# Mutating a minibinder against a peptidoglycan-recognition protein

Target, a peptidoglycan-recognition protein from Obtectomera (possibly a single domain): MATAQIALFLVVVTVSQFRFTVADCDAVSIEKWGGSPLNRSKELSRPVKIAVVQHTVTPECSTDAECEEAVRFIREMQIKNGFDDIAQSFVVGGNGKVYEGAGWKVGAHTFRWNEKSIGISFVGDFREKLPTPQALQAAQKFLECSVGNKNLDEKYHLVGHLQLTATISPGAELQNLIETWPHWLSDVSILN

Starting binder, 63 residues: QRTPRQERIYEILREFFREYGLDFTIEELRRFVAGLDPDDAELFYMIMSSLSDEAIRALLEER

Predicted starting complex, target first:
């Protein structure tokens, strides 16, 4: 009786701590990197059918410490500019980690697309260069895992930010690369 | 409370939506943003990305 209760308690505590530090598909949870829970509550309708690739136009980061600081800066700047919380759904660091932003809640990353898409944003400026191989691999693994757990639809469409609105995001070099990725959709008019 | 810079960006947003409406084209948006100071253009787009159509209608009524 007491031994079984202790074992159950330890399993519950371990699972709870895991959820506080790791989000879905090995993303670093917003509470872990950001120190406070997300202040957004509207849920996306899952499975989500559109993933929008973006860049942050902030300095690149290469270590866990640098990338965590970079994502905290983005969150702080966006809140200062009147956002409820971080705008992007997920942020990808040059260290090869995916950081949970708004996650599977409605973000604020793309005008008129926020309620039916996720925004996955690479830390840096990719007009004239690509993200690190580790960042690219992490983003693709995250998307594949998200299909497997049914957060993304198995036939989801991948688009660059500039295909949806008047922005240079995700930068021409990254845009050219994602046009070779699975799920990339050239004709976005069908998404209306 | 909006900062003075944010207030200026909201005025630029009002100008855009008053001129082009909610059914603006991507080319109209691109042309309008190209006429802004680069720092204002960045903040304009960031704030615009957070707005729903309902919020824009409310913004136009606040004047």
């Amino acid at each position: 009786m007491a031994t079984a209760q202790i074992a159950l308690f330890l399993v519950v505590v371990t699972v709870s701590q895991f959820r506080f530090t790791v989000a879905d598909c090995d993303a670093v949870s917003i509470e872990k990197w950001g120190g406070s829970p997300l202040n957004r509550s509207k849920e996306l309708s899952r499975p989500v059918k559109i993933a929008v690739v973006q860049h942050t136009v902030t300095p690149e980061c290469s270590t866990d410490a640098e990338c965590e600081e970079a994502v905290r800066f983005i969150r702080e700047m966006q809140i200062k500019n009147g956002f409820d919380d971080i705008a992007q759904s997920f942020v990808v660091g040059g260290n090869g980690k995916v950081y949970e932003g708004a996650g599977w809640k409605v973000g604020a990353h793309t005008f008129r697309w926020n309620e039916k898409s996720i925004g996955i944003s690479f830390v840096g400026d990719f007009r004239e260069k690509l993200p690190t191989p580790q960042a690219l691999q992490a983003a693709q693994k995250f998307l594949e895992c998200s299909v497997g757990n049914k957060n993304l639809d198995e036939k989801y469409h991948l688009v660059g930010h500039l295909q949806l609105t008047a922005t240079i995001s995700p930068g021409a070099e990254l845009q050219n690369l994602i046009e070779t990725w699975p799920h990339w959709l050239s004709d976005v008019s069908i998404l209306n | 409370q909006r900062t003075p810079r944010q207030e200026r960006i909201y005025e630029i947003l009002r100008e855009f939506f008053r001129e082009y409406g909610l059914d603006f084209t991507i080319e109209e948006l691109r042309r309008f943003v190209a006429g802004l100071d680069p720092d204002d253009a960045e903040l304009f787009y960031m704030i615009m990305s957070s707005l729903s159509d309902e919020a824009i209608r409310a913004l136009l009524e606040e004047r």

The site consisted mostly of target loops, notably Ala108 to Asn114 and Thr165 to Ser169, with Asn81 and Phe83 also taking part. Binder Phe17, Phe24, Met48 and Ile56 gathered around the target's Phe111, and binder Asp53 formed a salt bridge with the target's Arg112.

Nothing was tested at the bench, so every structure and outcome here was computed. Each mutant was made from the best binder so far, called the parent sequence.

## Leucine in place of Phe24, tryptophan in place of Tyr45

This mutant was predicted to be a much weaker binder than the parent sequence. Phe24, in a loop, had rested against target Phe111, and Tyr45, in helix 3, against target Thr167. No reliable complex emerged for the mutant. Leucine may have covered Phe111 less well, or the larger tryptophan may have crowded Thr167.

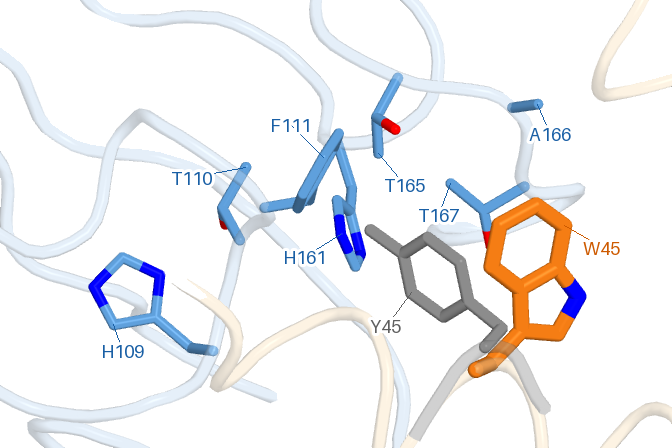
Tryptophan in place of Tyr45 near target Thr167, with the old side chain gray, the new one orange and target residues blue. Dashes in these pictures mark polar contacts in a single prediction; the discussion ignores those that don't recur across predictions.

## Valine in place of Ile26, lysine in place of Leu43

Modelled binding was far worse than that of the parent sequence. Ile26, in helix 2, had only grazed target Leu164, Thr165 and Ala166, while Leu43, in helix 3, lay against target Asn81. The mutant's placement was uncertain. Valine shortened one nonpolar side chain and lysine brought a charge to the other position, and either could have been costly.

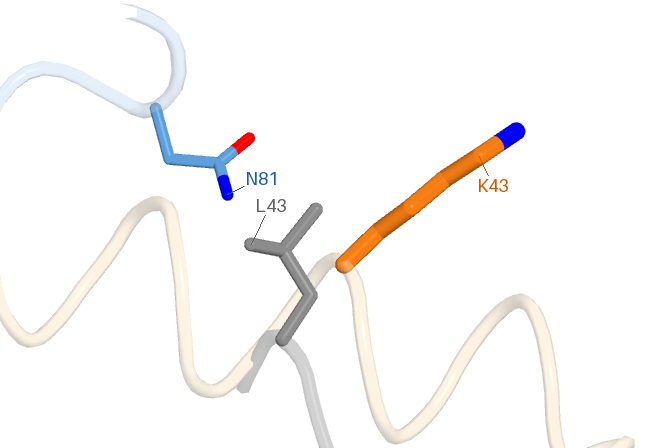
Lysine in place of Leu43 beside target Asn81, with the mutant laid onto the parent's pose.

## Tyrosine in place of Ile26, valine in place of Arg30, methionine in place of Ile56

The binder was expected to hold the target much less firmly. Ile26 and Arg30 of helix 2 had brushed the target around Ala166, and Ile56 of helix 4 had met target Phe111. With no trustworthy structure for the mutant, those contacts did not explain so large a loss.

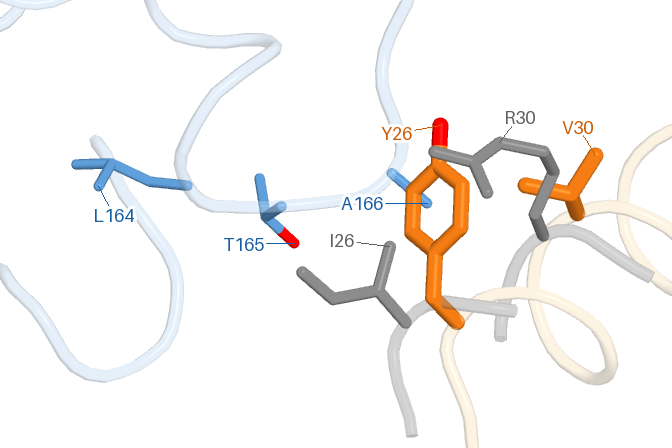
Tyrosine in place of Ile26 and valine in place of Arg30, near target Leu164, Thr165 and Ala166.

## Valine in place of Met48, phenylalanine in place of Ser50, valine in place of Ile56

These mutations were a large predicted loss for binding, and left the binder without a dependable position. Met48 of helix 3 and Ile56 had both touched target Phe111, and Ser50, in the loop after helix 3, had touched target Phe83. Valine may have lacked methionine's reach, or phenylalanine may have been too bulky for the serine's space.

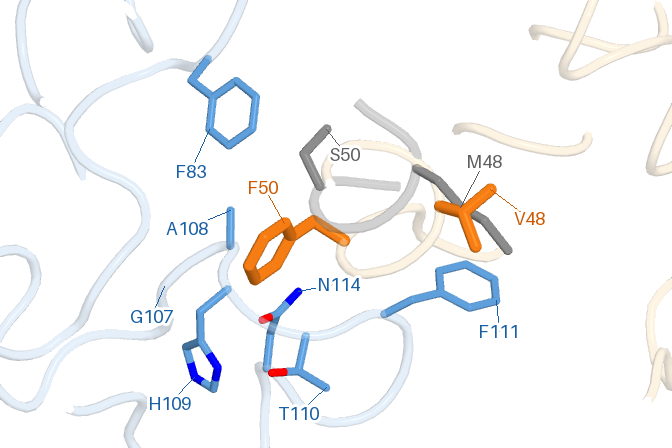
Phenylalanine in place of Ser50 and valine in place of Met48 near target Phe83 and Phe111, with the mutant laid onto the parent's pose.

## Isoleucine in place of Leu22, alanine in place of Met46

The mutant came out as the weaker binder in the prediction. Leu22, in a loop, had hydrogen-bonded through its backbone to target Arg112, and Met46, in helix 3, had leaned on target Phe83. The new complex was unresolved. Isoleucine retains the backbone groups, so losing methionine's contact with the aromatic ring was a plausible, unproven cause.

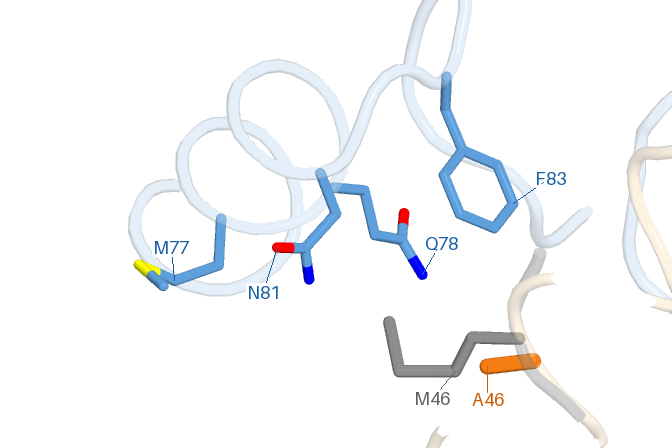
Alanine in place of Met46, near target Asn81 and Phe83.

## Leucine in place of Ile26, phenylalanine in place of Leu29

Computed binding fell well below that of the parent sequence. Leu29, in helix 2, had sat against target Ala166, which Ile26 only skimmed. The mutant could not be placed with confidence, but a rigid ring at position 29 may have kept the helix away from this target loop.

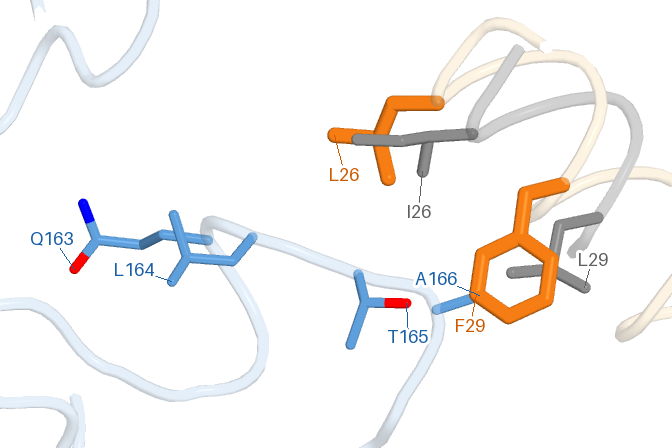
Leucine in place of Ile26 and phenylalanine in place of Leu29, facing target Gln163 to Ala166.

## Alanine in place of Leu29, asparagine in place of Tyr45

The binder was predicted to hold the target far more firmly, and this mutant became the parent sequence. Ala29 made only slight contact with target Ala166. Asn45 kept the tyrosine's contact with target Thr167 and added a hydrogen bond to the Ala166 backbone.

Elsewhere, binder Ile26 settled against target Leu164, and binder Arg30 hydrogen-bonded to the backbone of target Leu162. At target Asn81, binder Gln6 switched its hydrogen bond from the backbone to the side chain, and binder Leu43 lost its hold. The two smaller residues probably let the binder sit closer to the loop, though their contributions could not be separated.

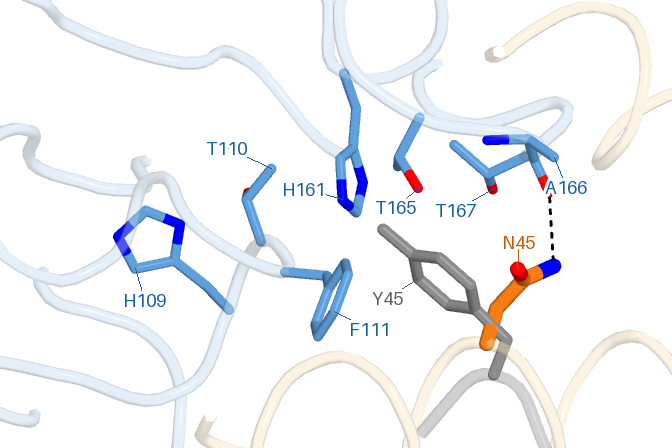
Asparagine in place of Tyr45, near target Ala166 and Thr167.

## Arginine in place of Ala41, alanine in place of Ser50

The pair was roughly binding-neutral in the model and was not kept. Position 41, in helix 3, made no consistent target contact with either side chain. Ala50 met target Phe83 as serine had, suggesting that the hydroxyl was dispensable. Binder Glu42 gained contact with target Val57, without evident benefit.

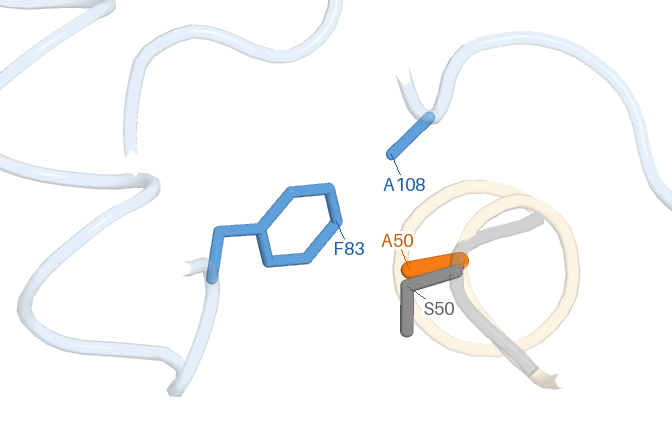
Alanine in place of Ser50, beside target Phe83 and Ala108.

## Leucine in place of Phe17, glycine in place of Glu42, tyrosine in place of Leu51

This was a much weaker predicted binder, with no convincing bound arrangement. Phe17 of helix 1 had pressed on target Phe111, loop residue Leu51 had grazed that ring, and Glu42 had grazed target Val57. Reshaping the cluster around Phe111 may have spoiled its fit, and glycine may have loosened helix 3.

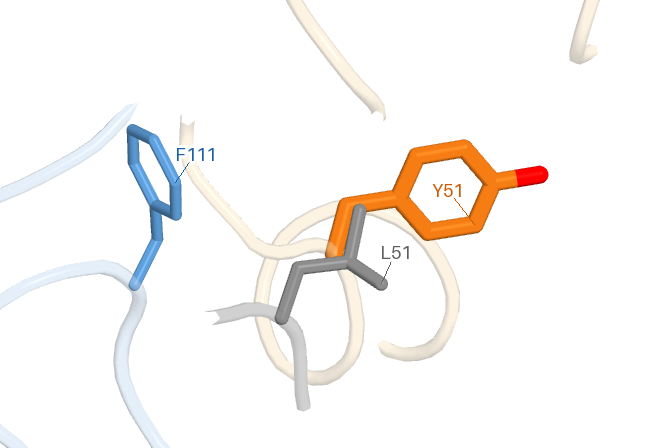
Tyrosine in place of Leu51, beside target Phe111.

## Serine in place of Arg30, serine in place of Glu42, phenylalanine in place of Ile47

Binding was modelled as far poorer than the parent's. Arg30 had bonded to the backbone of target Leu162 and touched target Ala166. Glu42 and Ile47, both in helix 3, had only brushed target Val57 and Phe83, respectively. Serine was probably too short to replace the arginine's contacts, but no reliable structure showed which mutation mattered.

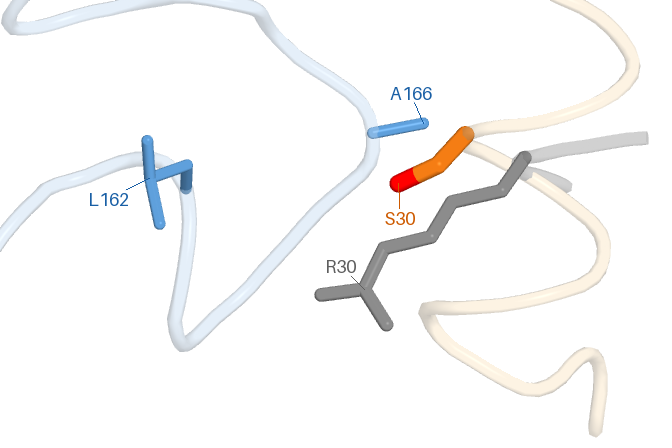
Serine in place of Arg30, near target Leu162 and Ala166.

## Histidine in place of Ile47, glutamate in place of Ser49

The binder's expected grip on the target was much looser. Ile47 had been marginal at target Phe83, whereas Ser49 of helix 3 had nestled against target His109 and Thr110, its backbone bonded to target Asn114. The mutant's pose was doubtful. A long, charged glutamate may not have fitted there, although histidine could also have disturbed the binder's own packing.

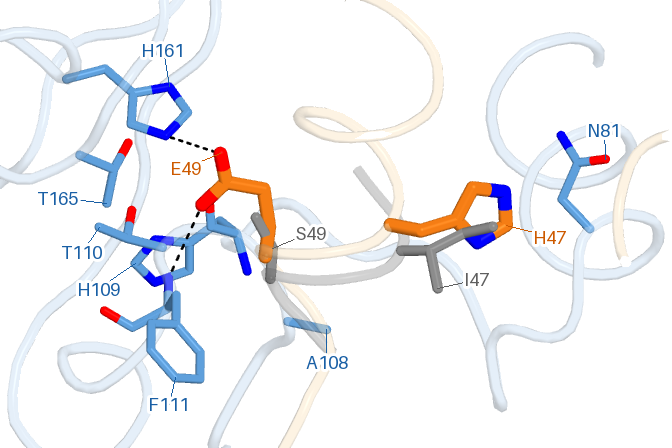
Glutamate in place of Ser49 and histidine in place of Ile47, near target Asn81, His109 and Thr110.

## Leucine in place of Phe24, lysine in place of Ala29

These mutations were a heavy computed loss for binding, and no credible complex resulted. Phe24 had lain on target Phe111, and Ala29 just within reach of target Ala166. Lysine put length and charge where shrinking had accompanied a gain. Leu24 had now appeared in two much weaker mutants, hinting that the ring mattered.

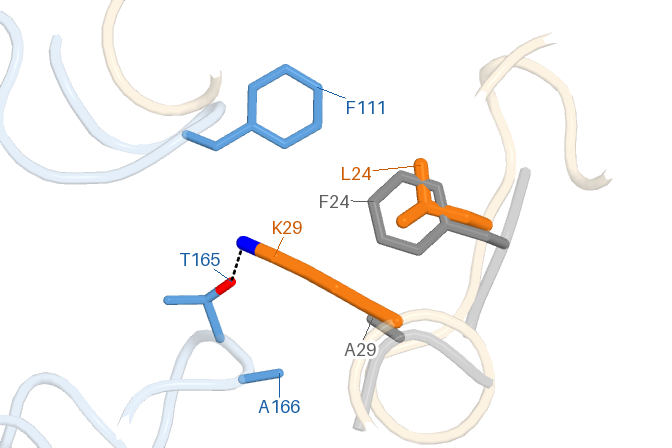
Lysine in place of Ala29 and leucine in place of Phe24, near target Phe111 and Ala166.

## Alanine in place of Asn45, proline in place of Ser50, valine in place of Ile56

The mutant was predicted to be much the stronger binder and became the parent sequence. Ala45 gave up the hydrogen bond to target Ala166 but still touched Thr167, suggesting that small size counted for more than that bond. Pro50 kept the contact with target Phe83 and may have stiffened its loop. Val56 stayed on target Phe111, so it was unlikely to have been the sole cause of the earlier loss alongside Val48 and Phe50.

Binder Phe16 and Ala29 now fitted against target Ala166, and binder Asp23 gained a salt bridge to target Arg112. Binder Arg30 lost its contacts with target Leu162 and Ala166, and binder Ile26 left target Thr165. No single mutation could be credited.

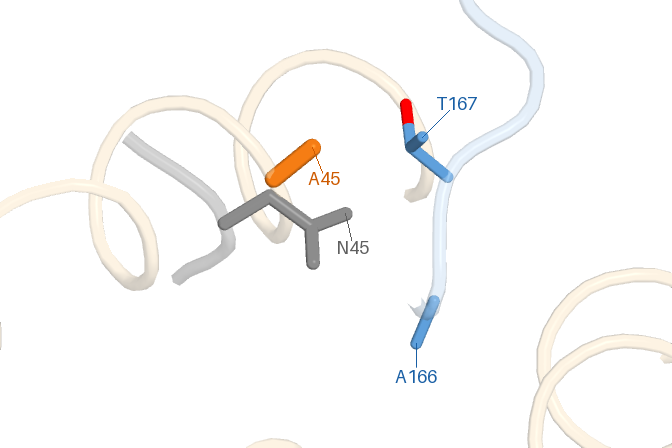
Alanine in place of Asn45, beside target Ala166 and Thr167.

## Glutamine in place of Ile26, glutamine in place of Asp53

Predicted binding was worse than that of the parent sequence. Ile26 had rested on target Gln163 and Leu164. Gln26 kept the first contact and traded the second for a hydrogen bond to the target's Leu162 backbone. In helix 4, neutral Gln53 lost the salt bridge to target Arg112 and found no lasting partner. Binder Met48 also left target Ala166. The new bond apparently did not repay the lost charge pairing and nonpolar contact.

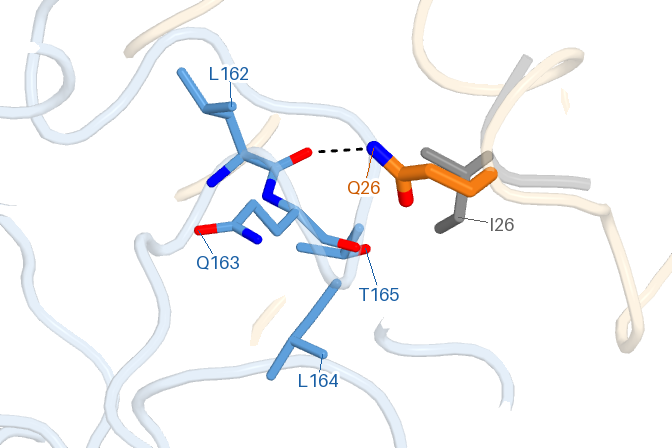
Glutamine in place of Ile26, near target Leu162, Gln163 and Leu164.

## Valine in place of Ala29, tryptophan in place of Leu51

The modelled binder held the target far less firmly and had no well-defined pose. Ala29 had fitted against target Ala166, and Leu51 against target Phe111. Both mutations added bulk at existing contacts, so crowding was a likely cause.

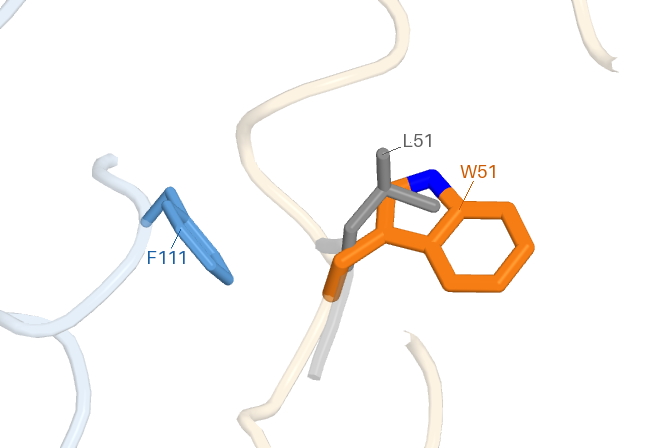
Tryptophan in place of Leu51, beside target Phe111.

## The resulting design and the target's preferences

The best design carried alanine in place of both Leu29 and Tyr45, proline in place of Ser50 and valine in place of Ile56. It was predicted to bind far better than the starting binder, with a confidently modelled interface.

Final sequence: QRTPRQERIYEILREFFREYGLDFTIEEARRFVAGLDPDDAELFAMIMSPLSDEAVRALLEER

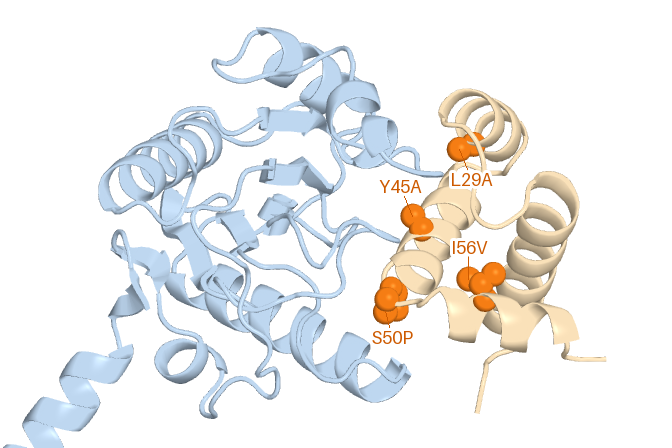
The final complex, with the target pale blue, the binder pale orange and side chains that differ from the start as orange spheres.

The predictions favored a nonpolar cluster around target Phe111, built from binder Phe17, Phe24, Met48, Leu51 and Val56. Against target Ala166 and Thr167 they favored small residues at binder positions 29 and 45, with Phe16, Val33 and Phe44 also touching that loop and Ile26 on target Leu164. Compact side chains also suited binder position 49, at target His109, and position 50, at target Phe83.

Polar contacts completed the modelled interface. Binder Asp23 and Asp53 paired with target Arg112 and binder Asp39 with target Arg127, while binder Gln6 and Glu42 hydrogen-bonded to target Asn81 and His55, respectively.

The predictions argued against bulk at binder positions 29, 45, 50 and 51, glutamate at 49, removing the rings at 17 and 24, and neutralizing Asp53. Every mutant carried several mutations, so each of these preferences remained an inference.